# Designing a minibinder for a glycoside hydrolase family 108 protein

The target is a bacterial glycoside hydrolase family 108 protein, or possibly one domain of it.

Target sequence: MFDKSFEKVFEEILKKEGGYINHPNDSGKSTNFGITEAVARKHGYHGHMKDFPVSYAKNIYYTDYYKNPRINEIIDDKLRMEVFDTAVNCGTKTAIKFLQESFNLINPGSPLIVDGIIGHQTLKQINNYKSQNRLFVLCNALQAEYYLKITRNNEKNESFIFGWLDKRVFN

Starting binder sequence: MDELERGLSSSEILDAFEREARAARGDPRAVIRLLERLRRLAIAAARSDDESIELYIRVYKSVFSILSR

All structures and outcomes here are computed from a structural model and, however plausible, have not been measured.

## Contacts along helices 2 and 3

The first candidate carries R47L and Y60F and is predicted to bind about as well as the starting binder, which remains the working design. On binder helix 2, Arg47 hydrogen-bonds to the backbone of target Leu105, whereas leucine only grazes that region. On helix 3, Phe60 keeps the tyrosine's packing against target Trp164 and Phe170 and adds Arg168. Binder Pro28 and Ile32 each lose a contact, so gains and losses may cancel.

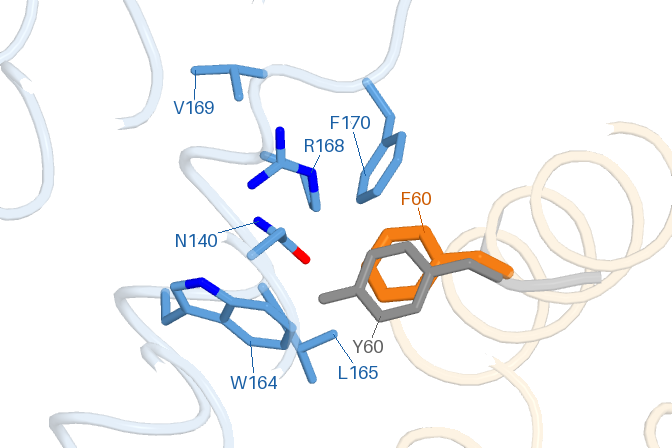
Y60F near target Trp164, Arg168 and Phe170, with the old side chain gray, the new one orange and target residues blue. Dashes in these pictures mark polar contacts in a single prediction; the text follows the consensus of the predictions, so the two can differ.

The predicted effect of L35I with S48A, both in helix 2, is favorable for binding, and both are kept. Ile35 retains the leucine's contacts with target Leu148, Ile161 and Leu165 and also reaches Trp164. Ala48 gives up a backbone hydrogen bond to target Arg134. A better fit to the hydrophobic patch is the likelier explanation, although neither substitution is tested alone.

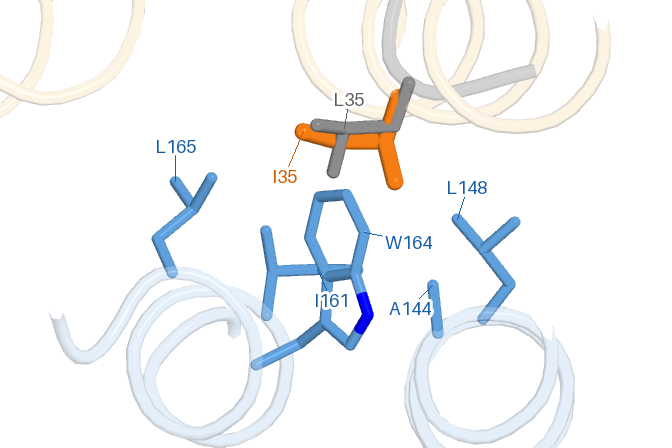
L35I beside target Leu148, Ile161, Trp164 and Leu165.

With L38F and A42E in helix 2, the binder is expected to fall far short of the working design. The model cannot place it reliably on the target. Binder Leu38 has no stable target contact, while Ala42 lies against target Val137, Leu138 and Ala141, where a larger, charged side chain probably fits poorly.

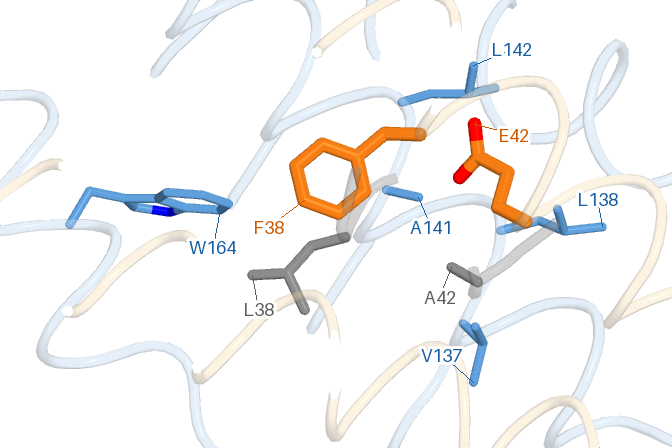
A42E and L38F near target Val137, Leu138 and Ala141.

When A46G with I53M is compared with the working design, the predicted advantage goes to the working design. Binder Ala46 packs against target Leu138 and forms a backbone hydrogen bond to Arg134. Glycine loses both and also tends to destabilize helices. Met53 keeps the isoleucine's contacts with target Arg134 and Val137, so suspicion falls mainly on the glycine.

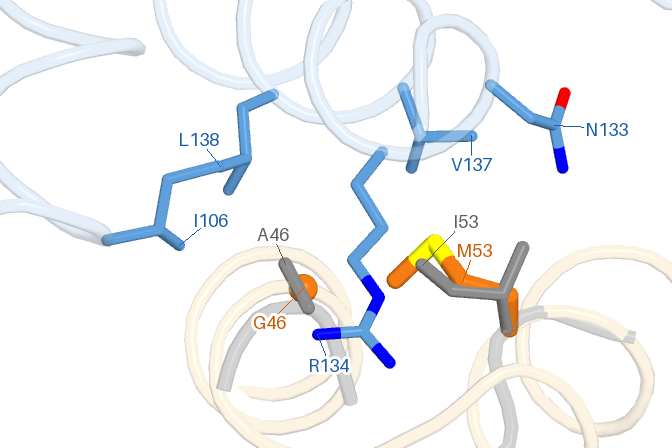
I53M and A46G near target Arg134, Val137 and Leu138.

The binder with L38F and Y56W is predicted to underperform the working design by a wide margin, again without a reliable placement. Tyr56 on helix 3 rests against target Val137, and tryptophan may be too large there. Phe38 appears in both unplaced candidates, which implicates it without isolating it.

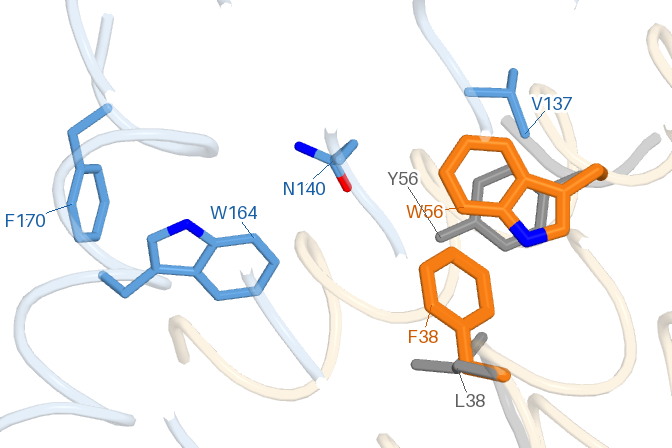
Y56W and L38F near target Val137, Trp164 and Phe170.

## The start of helix 2 and its neighboring sites

The computed effect of D27N with E36Y is favorable for binding, and this candidate becomes the working design. Asn27, in the loop before helix 2, brushes target Glu158, which the original aspartate may have repelled. Binder position 36 trades a salt bridge with target Arg152 for packing against Leu148. Either the lost charge at 27 or the extra hydrophobic cover could account for the gain.

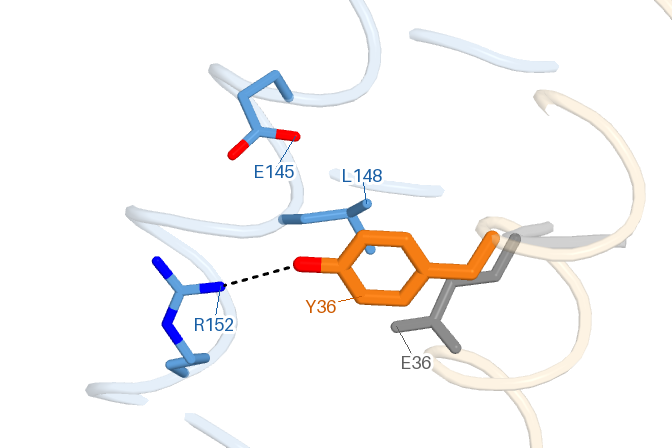
E36Y beside target Glu145, Leu148 and Arg152.

When P28K and A46D are included, the binder is expected to do far worse than the working design, and its position becomes uncertain. Binder Pro28 only skims target Glu155 and Glu158. Aspartate at 46 would press a charge against target Leu138, a plausible cost despite the nearby Arg134.

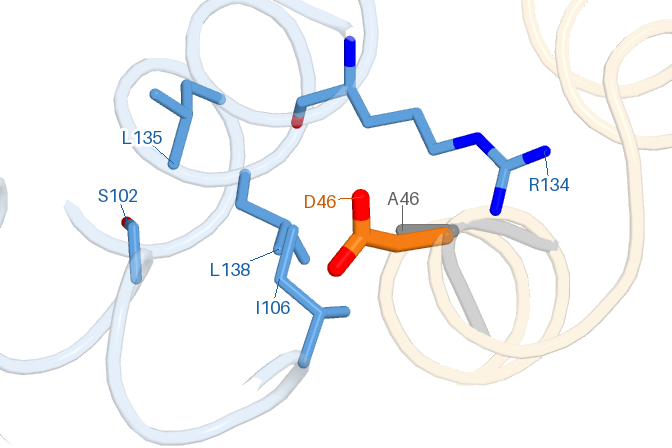
A46D near target Arg134 and Leu138, with the variant laid onto the earlier design's pose.

Setting I32L with Y60F against the working design gives the working design the predicted advantage. Binder Leu32 extends its packing from target Leu148 to Thr151 and Ile161. However, Tyr60 now hydrogen-bonds to the backbone of target Trp164 and Leu165, which a phenylalanine side chain cannot do. The starting binder lacks these bonds, which may be why the first candidate tolerates Y60F.

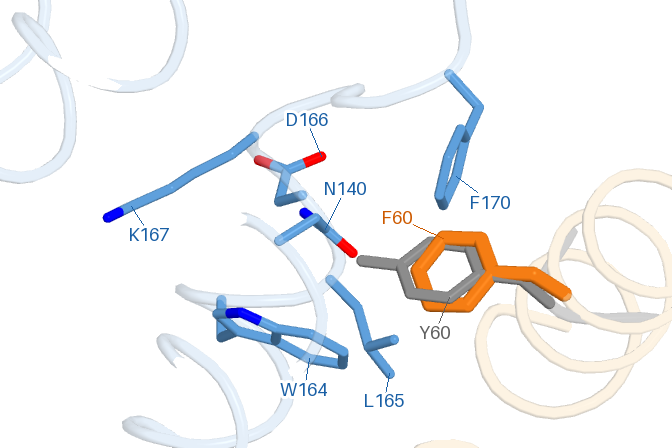
Y60F beside target Trp164, Leu165 and Phe170.

The binder with A42L and A48W is predicted to underperform the working design severely, and no dependable complex emerges. Both helix 2 alanines touch the target lightly, Ala42 at Val137, Leu138 and Ala141, and Ala48 at Arg134. Leucine would suit the nonpolar site chemically, so size is the likelier problem: a light contact need not mean spare room.

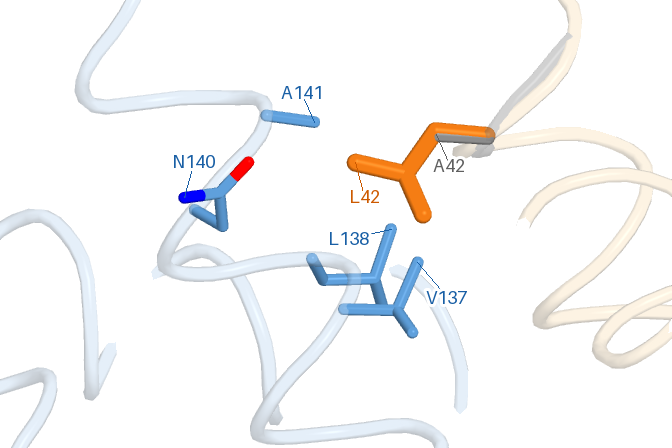
A42L near target Val137, Leu138 and Ala141, with the variant laid onto the earlier design's pose.

## The polar groups of helix 3

The modelled effect of G26V with D50E is strongly unfavorable for binding. Binder Glu50 keeps the aspartate's salt bridge to target Arg134 and adds a hydrogen bond to Ser131, while Val26 loses the glycine's faint contact with Glu158. Farther away, binder Tyr60 loses both hydrogen bonds to the target backbone. The longer acid or the less flexible loop may shift the binder, since the local contacts alone do not explain the drop.

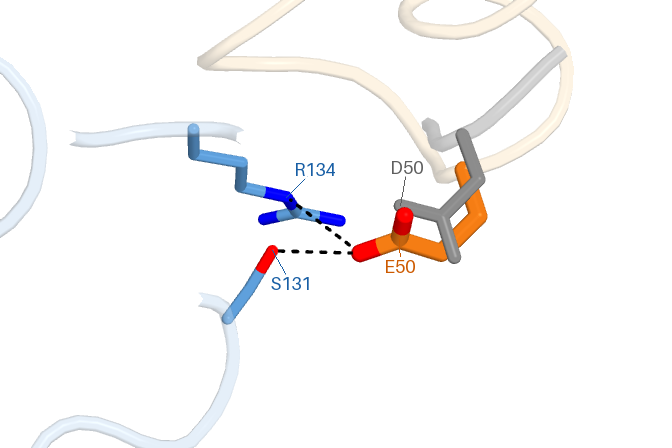
D50E beside target Ser131 and Arg134.

With D50S and Y60F present, the binder is expected to trail far behind the working design. Ser50 cannot replace the salt bridge to target Arg134. Phe60 forfeits the hydrogen bonds to the target backbone and packs against Arg168 instead of Phe170. Removing two polar anchors together probably accounts for the large loss.

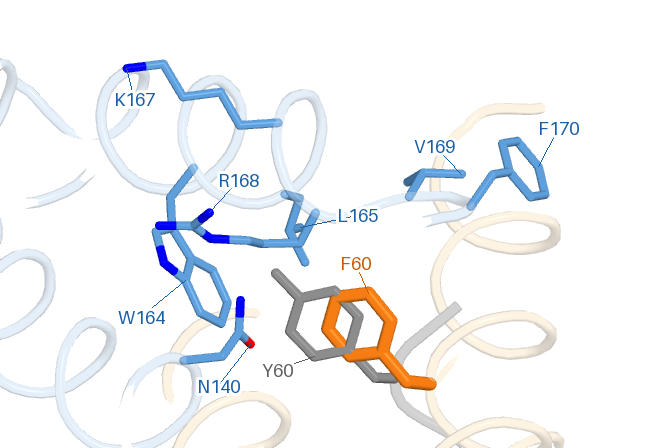
Y60F near target Trp164, Leu165, Arg168 and Phe170.

Y60V with K61Q, measured up against the working design in the model, leaves the predicted binding advantage with the working design. Val60 only grazes target Leu165 and Arg168, losing the ring's packing and the hydroxyl's bonds. Binder position 61 makes slight contacts before and after, so the missing tyrosine is the more likely cause.

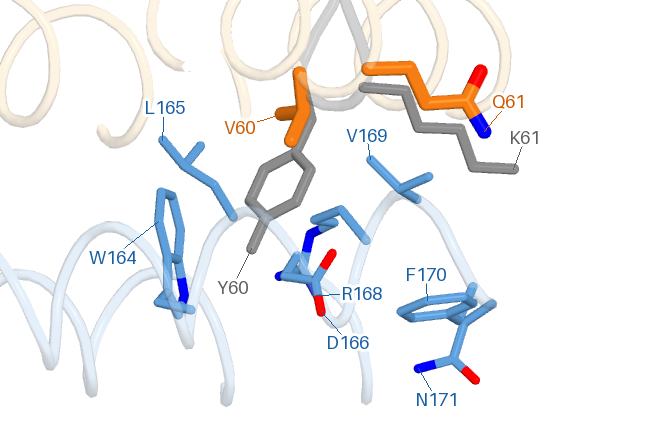
Y60V and K61Q near target Trp164, Leu165, Val169 and Phe170.

## The target-facing side of helix 2

The binder with I32E and Y36E is predicted to underperform the working design. Glu32 forms a salt bridge with target Arg152, and Glu36 makes no lasting contact. Both original residues pack against target Leu148, and the new charge pair apparently does not make up for uncovering it.

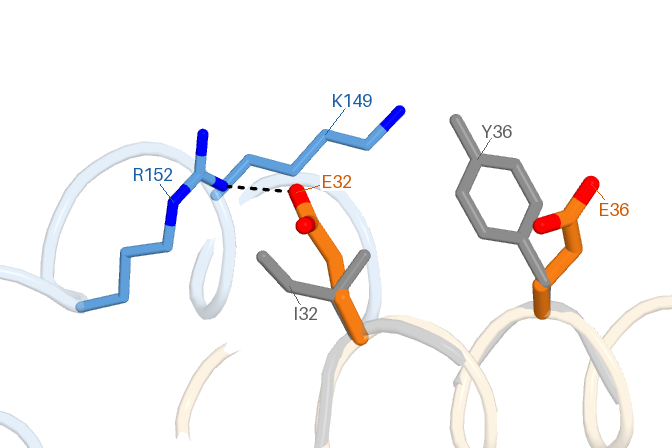
I32E and Y36E near target Lys149 and Arg152, with the old binder laid onto the new pose.

The predicted effect of S9T with R39V is favorable for binding, and both are carried forward. Binder position 9 lies in a loop without stable target contacts in either form. Val39 gives up the arginine's salt bridge to target Glu145 but packs against Ala144 as well as Ala141. A compact hydrophobic residue seems to suit the shallow surface these alanines form.

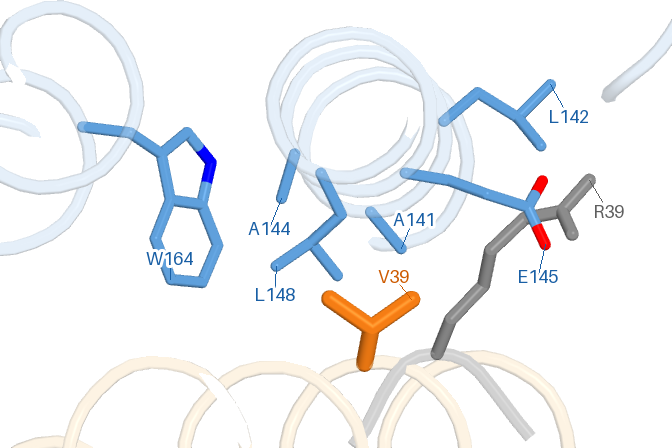
R39V beside target Ala141, Ala144 and Glu145.

With V39I, A42T and R47Q included, the binder is expected to perform far below the working design. Each gains some packing: Ile39 against target Glu145, Thr42 against Ala141, and Gln47 against Ile106 while keeping its bond to Leu105. Yet binder Ile53 loses contact with target Val137. Added bulk may wedge the surfaces apart, consistent with the other enlargements at position 42.

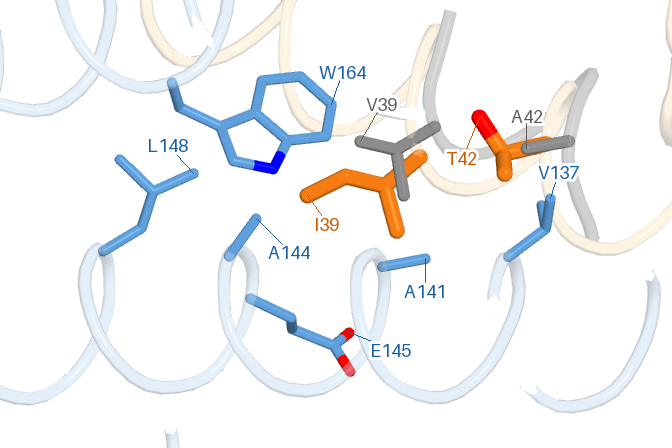
V39I and A42T near target Val137, Ala141, Ala144 and Glu145.

Comparing I32M, Y36E and I43Y with the working design gives the candidate the predicted advantage, and all three are kept. Met32 packs against target Leu148 and Thr151, where isoleucine now makes only glancing contact. Glu36 restores the salt bridge to Arg152 while also packing against Leu148. Tyr43 keeps contact with target Leu138, extends to Leu142 and Glu145, and hydrogen-bonds to the latter. These gains appear to outweigh losses at binder positions 39, 47 and 60, though the credit cannot be divided.

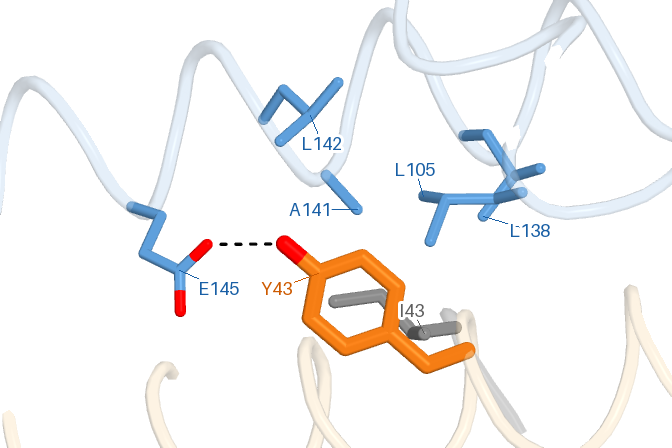
I43Y beside target Leu138, Leu142 and Glu145.

## The whole interface

This last candidate is the best overall, with a confidently modelled interface and far better predicted binding than the start. It carries S9T, D27N, I32M, L35I, R39V, I43Y and S48A, with position 36 back at glutamate.

Final binder sequence: MDELERGLTSSEILDAFEREARAARGNPRAVMRLIERLVRLAYAAARADDESIELYIRVYKSVFSILSR

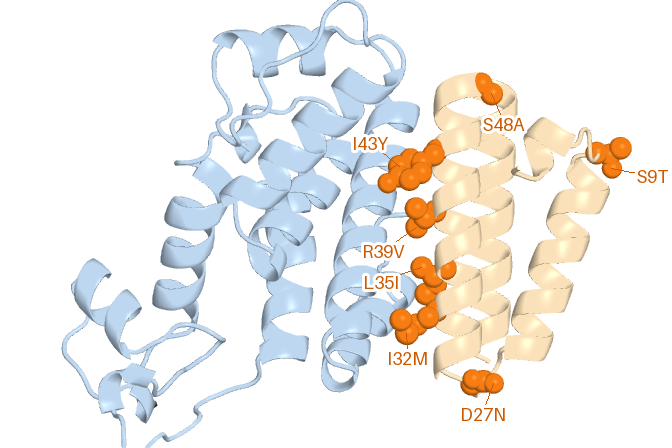
The final complex, with the target pale blue, the binder pale orange and side chains that differ from the start as orange spheres.

## What the target asks of a binder

The predictions favor hydrophobic cover for target Leu148, Ile161, Trp164 and Leu165, supplied here by binder Met32 and Ile35, with Phe64 and Leu67 also meeting Leu165. They favor a compact valine at 39 and a tyrosine at 43 that spans target Leu138, Leu142 and Glu145. On helix 3, Ile53, Tyr56 and Ile57 cover target Val137 and Phe170, while Tyr60 offers both a ring for packing and a hydroxyl for the Trp164 backbone.

Charged residues fare best alongside this packing: binder Asp50 pairs with target Arg134, Glu36 with Arg152, and Arg29 with Glu155. Alanine is favored at binder positions 42 and 46, close to target Leu138. Although each is tested only in combination, the changes to avoid are extra bulk at 38, 42, 48 or 56, glycine or aspartate at 46, replacement of Asp50 or Tyr60, and any salt bridge that leaves target Leu148 less covered.